Scientist: How does a nanobody grip a helical face made largely of alanine? It offers small methyl groups, a few larger greasy side chains and charges along the edges. The target is a head-tail connector protein from Alphaproteobacteria, possibly a single domain of it.

Target sequence: MTDLSALKLHLRLDADDTSEDTLLEAKLAAATAMARAYTGTSRTGPVRDEAILKIAAELYENREADAAPVEALRLLDPFRNWTFG

Starting nanobody, numbered sequentially rather than by an antibody scheme: QVQLQESGGGSVQAGGSLKLSCAASGRTSSIALMGWFRQAPGQDREFVATIVDGGFTLYADSVKGRFTISRDNAKNTGYLQMNSLKPEDTAVYYCAADVPRPGSPTDLDTYWGQGTQVTVSS

Co-folded model of the target and the binder:
């Protein structure tokens, strides 16, 4: 499950603190888009969910812009699909 | 909604370079990811490169080191610099943009351009 509450829990943020919701939603959207581009699919599942949360957390922590979240993306390697459709 | 228009395609000889552009219009502030995909005759559309808001990039192994994706947020335009082109890079190149639905950041709508032909000859 990849939603705002799950990301807050992953980052150990207070679920009732909504002060960064717009930023966190943007990071979830970017992470979801990266997972879709990397795998070629939008299918859900627990490994994909964990990869998305890890990617979003990396984006939120404002690491180097050129540092791709390689470890999180490698969780998706078994699901890579070269076709769109 | 978002509309995408590719430009910059054409014919070059192997070893040459081209730069593709993807101009976005409409609700462009919501674009979470811009990317390039390609489709050769008789093959499925394949991922080439993506860039997310925040600047992270991802490349297909077949183009890494030769292609560079970039984005100019002020112009709402993405670019794909293609160097050291090979005949196997010949394809129609499509620009794509992922836009999250409001309040549902993992529900993405994907918008596509109409494509631009890239032909690389020996």
């Amino acid at each position: 499950m990849t939603d705002l509450s799950a990301l807050k829990l992953h980052l150990r943020l207070d679920a009732d603190d909504t002060s960064e919701d717009t930023l966190l939603e943007a990071k979830l959207a970017a992470a979801t888009a990266m997972a879709r581009a990397y795998t070629g699919t939008s299918r859900t599942g627990p490994v994909r969910d964990e990869a998305i949360l890890k990617i979003a957390a990396e984006l939120y922590e404002n690491r180097e812009a050129d540092a791709a979240p390689v470890e999180a993306l490698r969780l998706l390697d078994p699901f890579r699909n070269w076709t769109f459709g | 909604q978002v509309q995408l228009q590719e430009s910059g395609g054409g014919s070059v000889q192997a070893g040459g370079s081209l730069k593709l552009s993807c101009a976005a219009s409409g609700r462009t502030s919501s674009i979470a990811l811009m990317g390039w995909f390609r489709q050769a005759p008789g093959q499925d559309r394949e991922f080439v490169a993506t860039i997310v808001d925040g600047g992270f990039t991802l490349y297909a192994d077949s183009v890494k080191g030769r292609f560079t994706i970039s984005r100019d947020n002020a112009k709402n335009t993405g670019y794909l610099q293609m160097n050291s082109l090979k005949p196997e890079d010949t394809a129609v190149y499509y620009c794509a943009a992922d836009v999250p639905r409001p309040g549902s950041p993992t529900d993405l709508d994907t918008y596509w351009g109409q494509g631009t032909q890239v032909t690389v000859s020996s």

Colleague: Every structure and binding outcome here is computed, and none is measured. Each trial is compared with the running best, initially that starting nanobody.

Scientist: What does F56V do, in the binder's CDR2?

Colleague: Predicted affinity rises sharply, and this becomes the running best. Valine keeps phenylalanine's contacts with target L59 and A67, and trades A65 for A68. Binder T57 gains backbone-to-backbone hydrogen bonds with target D66 and A68, while binder L58 reaches A68. The smaller side chain probably lets the two backbones come close enough to pair.

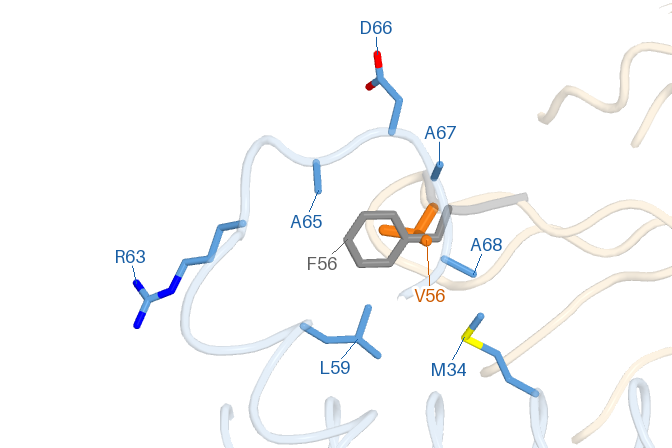
F56V near target L59 and the A65 to A68 loop, with the old side chain gray, the new one orange and target residues blue. The close-ups each come from a single predicted structure, whose polar contacts are dashed; the text counts only contacts that most of the models share.

Scientist: And L58N+D98Y, in CDR2 and CDR3?

Colleague: The pair ranks higher and is carried forward. Leucine 58 touches target Y38, A68 and L73, whereas asparagine retains only A68. At 98, tyrosine gives up the salt bridge to target R36 and lies against A33, R36 and A37. Binder L108 also gains R36, though binder F47 loses A37. A broad ring may suit this shallow surface, but the trial cannot divide the credit.

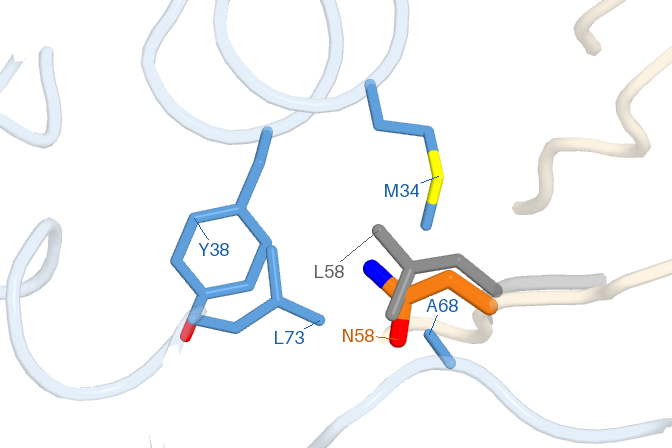
L58N with target M34, Y38, A68 and L73.

Scientist: What about L33Y+T106V, in CDR1 and CDR3?

Colleague: It ranks far lower, with no reliable bound arrangement. In the running best, binder L33 rests on target A33 and M34, and binder T106 on L28 and T32. Tyrosine might crowd the helix, or threonine's hydroxyl might be missed. Either substitution could be responsible.

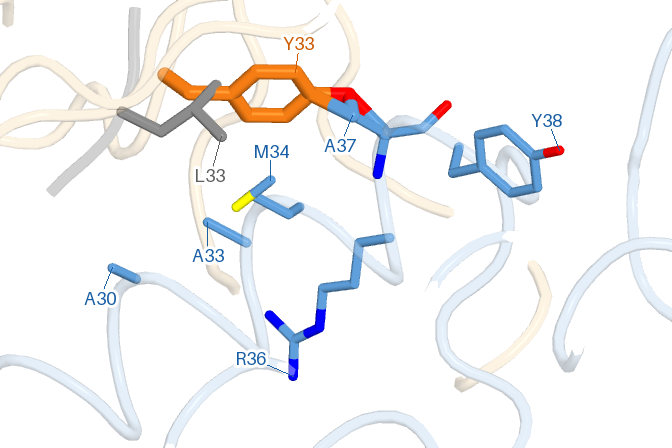
L33Y with target A30, A33, M34 and A37.

Scientist: Suppose CDR3 takes L108E?

Colleague: The modelled interaction gets much weaker, and no dependable complex emerges. Leucine covers target T32, A33 and R36, and its backbone hydrogen-bonds to R36. Even with that arginine nearby, putting a carboxylate on a mostly nonpolar patch probably costs too much in lost water.

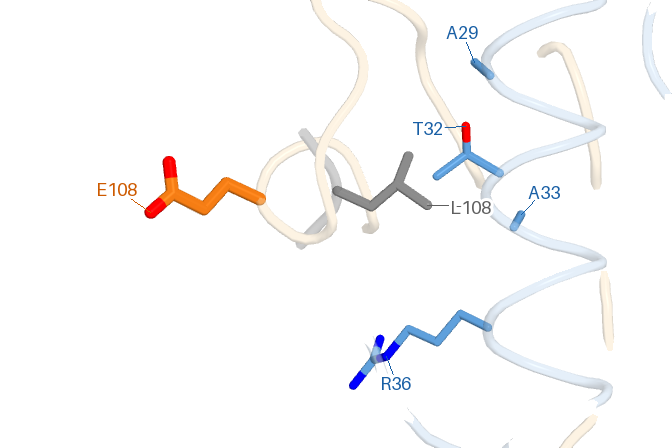
L108E with target A29, T32, A33 and R36.

Scientist: How does T106Y fare?

Colleague: It is predicted to bind more weakly. Threonine nestles against target L28 and T32, while tyrosine leaves both and touches D3. The ring seems too large for the original spot.

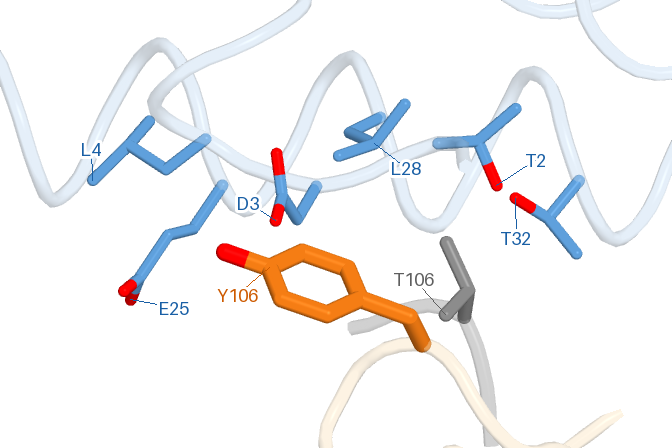
T106Y with target D3, L28 and T32.

Scientist: And L33P+Y98L?

Colleague: Predicted affinity falls steeply, and the binder finds no settled position. Both original side chains touch target A33, with binder L33 also meeting M34 and Y98 meeting R36 and A37. Proline constrains the backbone and leucine covers less than tyrosine, but this trial cannot separate those effects.

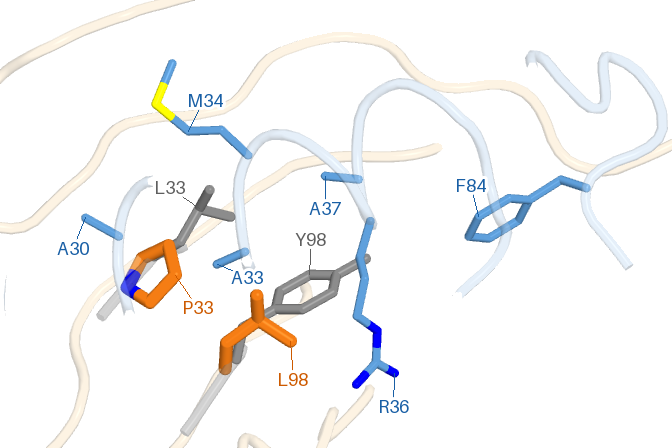
L33P+Y98L laid onto the earlier design's pose, with target A33, M34, R36 and A37.

Scientist: What comes of V52T, in CDR2?

Colleague: The modelled interaction gets stronger, making this the running best. Threonine has nearly valine's shape and touches the same target residues, A30 and M34. Framework F47 of the binder regains target A37, which suggests a small shift in seating. The contacts show no specific job for the new hydroxyl.

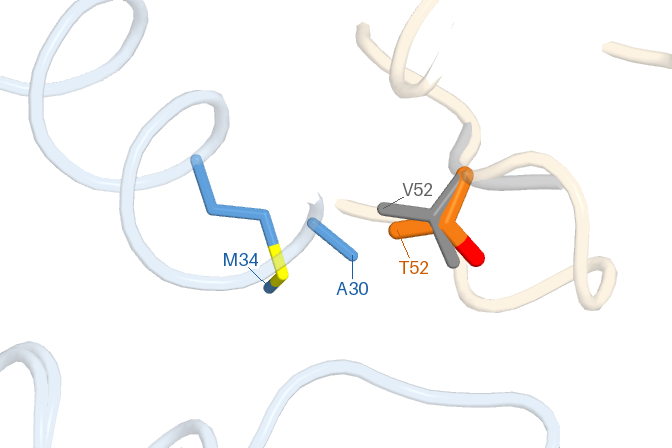
V52T with target A30 and M34.

Scientist: What happens with L108F?

Colleague: That ranks far lower. Phenylalanine keeps target T32, A33 and the backbone hydrogen bond to R36, but swaps packing against R36 for A29. Binder A32 and P100 lose target A29, and Y98 loses A33. The ring may lever its neighbours off the helix, and new contacts from binder F37 and W112 to target W82 do not compensate.

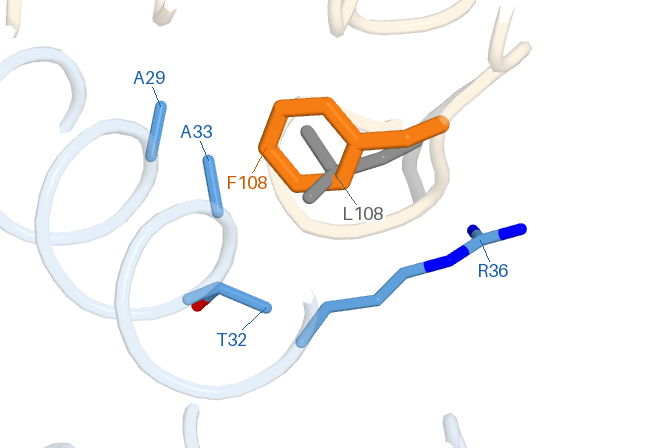
L108F with target A29, T32, A33 and R36.

Scientist: Does A32V in CDR1 change anything?

Colleague: Predicted affinity holds about level, so alanine stays. Valine keeps the contact with target A29 and adds A30. There appears to be room for it, but little reward.

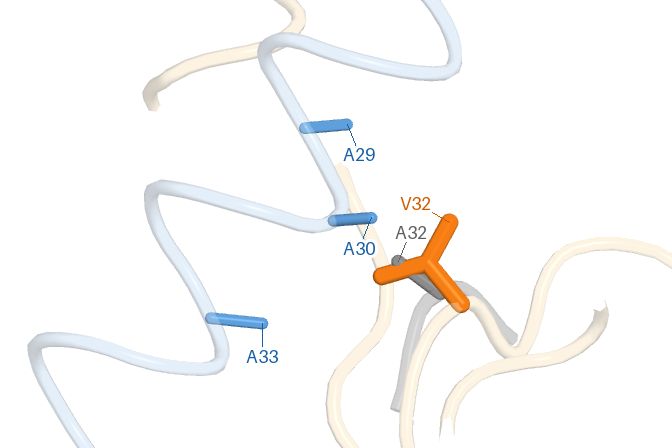
A32V with target A29, A30 and A33.

Scientist: How about T106I?

Colleague: It is predicted to bind far more weakly, with no trustworthy placement. Threonine now sits among target T2, L28 and T32. Isoleucine is similarly branched but larger and lacks the hydroxyl, so either size or polarity could matter.

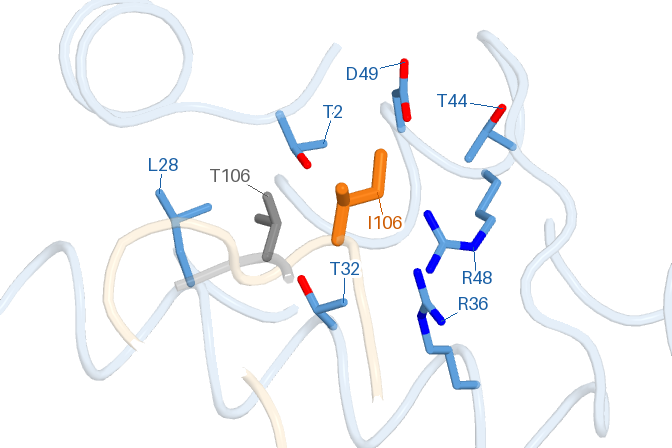
T106I with target T2, L28, T32 and R36.

Scientist: And T110E, further along CDR3?

Colleague: It ranks about the same and is not kept. Threonine only grazes target R36, whereas glutamate forms a salt bridge with it. Competition from water may cancel what the pairing gains.

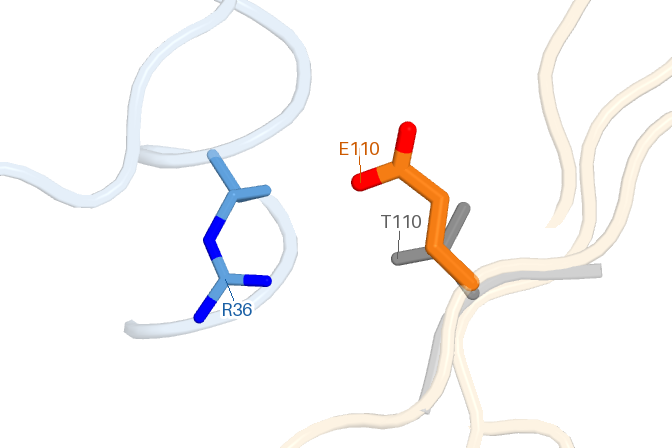
T110E with target R36.

Scientist: What does P105D do in that loop?

Colleague: The modelled interaction weakens greatly, leaving no convincing complex. Proline lies against target E25, L28 and A29. Aspartate would remove that nonpolar ring, loosen the loop and bring a negative charge near E25, any of which could hurt.

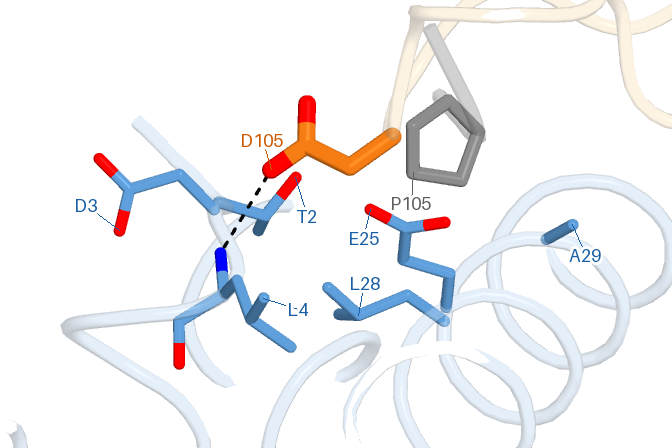
P105D with target E25, L28 and A29.

Scientist: What about G54E, in CDR2?

Colleague: Predicted affinity is essentially unchanged, and glycine remains. It has no lasting contact with the target, while glutamate reaches target K27 in a salt bridge. As at binder position 110, an added charge pair brings no clear benefit.

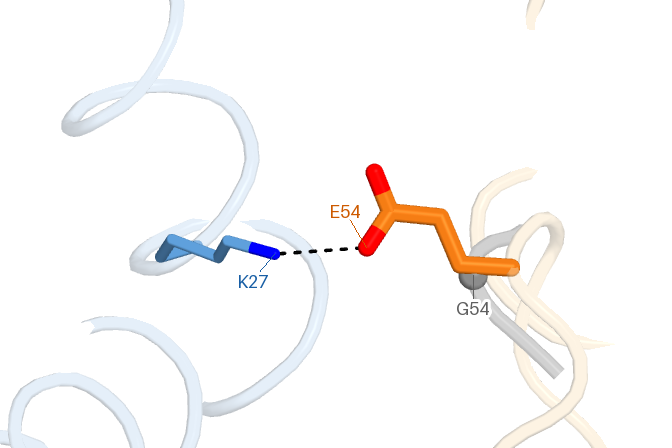
G54E with target K27.

Scientist: Where does T106K land?

Colleague: Far lower in the ranking, and without a credible binding position. A long, charged lysine replaces the compact threonine against target T2, L28 and T32. Tyrosine, isoleucine and lysine differ chemically, yet all are larger than threonine and all lose, suggesting limited space.

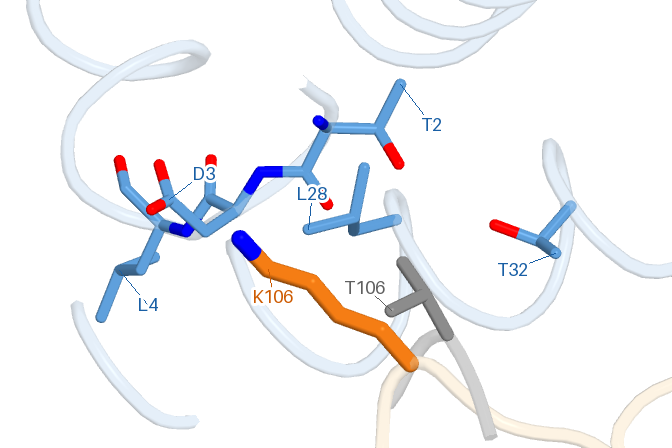
T106K laid onto the earlier design's pose, with target T2, L28 and T32.

Scientist: And N58T?

Colleague: The modelled interaction is about as strong as before, so asparagine stays. Its contact with target A68 gives way to faint brushes with M34, Y38, A68 and L73. Binder F37 and D44 pick up target W82 and T83, without net gain. Either small polar residue seems acceptable here.

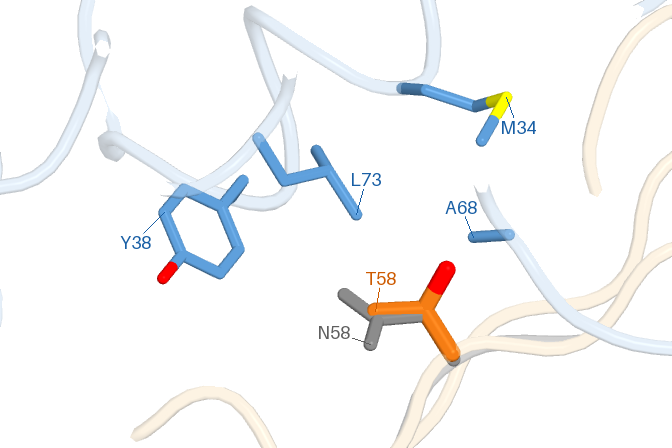
N58T with target M34, Y38, A68 and L73.

Scientist: What does Y98L do by itself?

Colleague: Predicted affinity falls. Leucine keeps target A33 and R36 but misses A37, and binder F47 loses A37 too. Tyrosine's reach along the helix therefore seems useful. This loss is milder than with L33P+Y98L, hinting that proline adds harm, although the running best has since gained V52T.

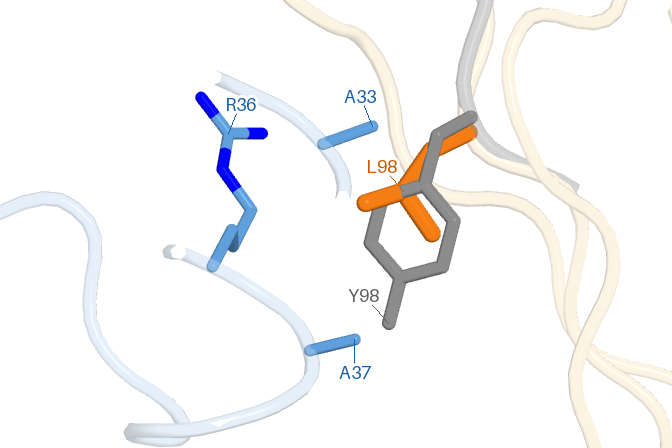
Y98L with target A33, R36 and A37.

Scientist: How does L108W compare?

Colleague: It is predicted to bind much more weakly, and no well-defined complex forms. Tryptophan is probably too bulky for leucine's place against target T32, A33 and R36. Taken with glutamate and phenylalanine, it suggests that this position needs both nonpolar character and the right shape.

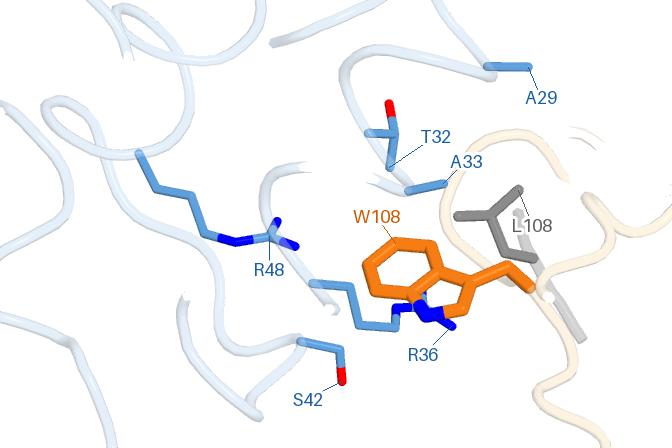
L108W laid onto the earlier design's pose, with target A29, T32, A33 and R36.

Scientist: And V56F+Y98D?

Colleague: That ranks far lower, with no reliable docking. It restores the starting residues in place of valine, against target L59, A67 and A68, and tyrosine, against A33, R36 and A37. The loss agrees with the earlier single substitutions at both positions, though neither share can be isolated here.

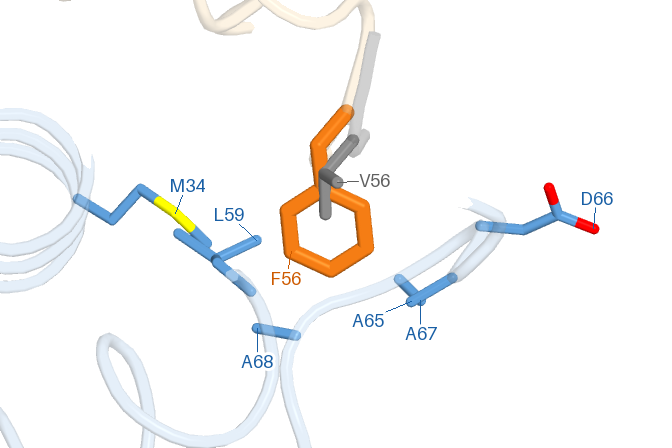
V56F with target L59 and the A65 to A68 loop.

Scientist: Which design is best overall?

Colleague: The one carrying V52T+F56V+L58N+D98Y. It ranks far higher than the start, and its predicted interface is well defined.

Final sequence: QVQLQESGGGSVQAGGSLKLSCAASGRTSSIALMGWFRQAPGQDREFVATITDGGVTNYADSVKGRFTISRDNAKNTGYLQMNSLKPEDTAVYYCAAYVPRPGSPTDLDTYWGQGTQVTVSS

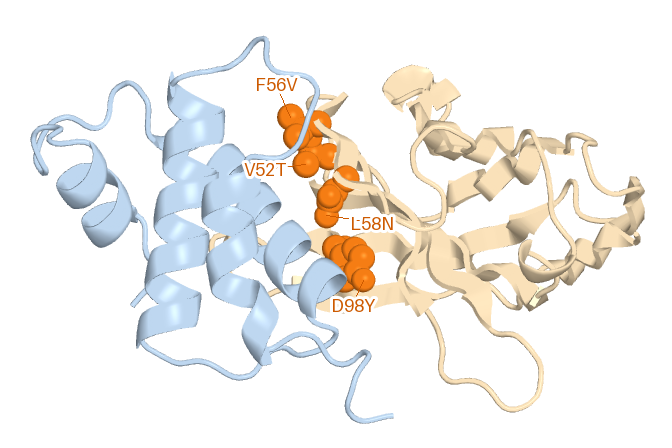
The whole final complex, with the target pale blue, the binder pale orange and side chains that differ from the start as orange spheres.

Scientist: So what does this target want from a binder?

Colleague: The predictions favor closely fitted side chains along the helix from target E25 to A37. In the binder's CDR3, that means proline at 105, compact threonine at 106, leucine at 108 and a broad tyrosine at 98. Binder A32, L33, P100 and framework F37 and F47 complete the cover, with threonine preferred over valine at 52. Beside the target's D66 to A68 loop, they favor valine at binder 56, apparently letting T57 pair backbone to backbone, and accept a small polar residue at 58.

They argue against phenylalanine at 56, larger residues at 106, aromatic rings at 108 and acidic residues at 105 or 108. Added salt bridges from 54 or 110 are tolerated, but the predicted gains seem to come from fit and backbone pairing.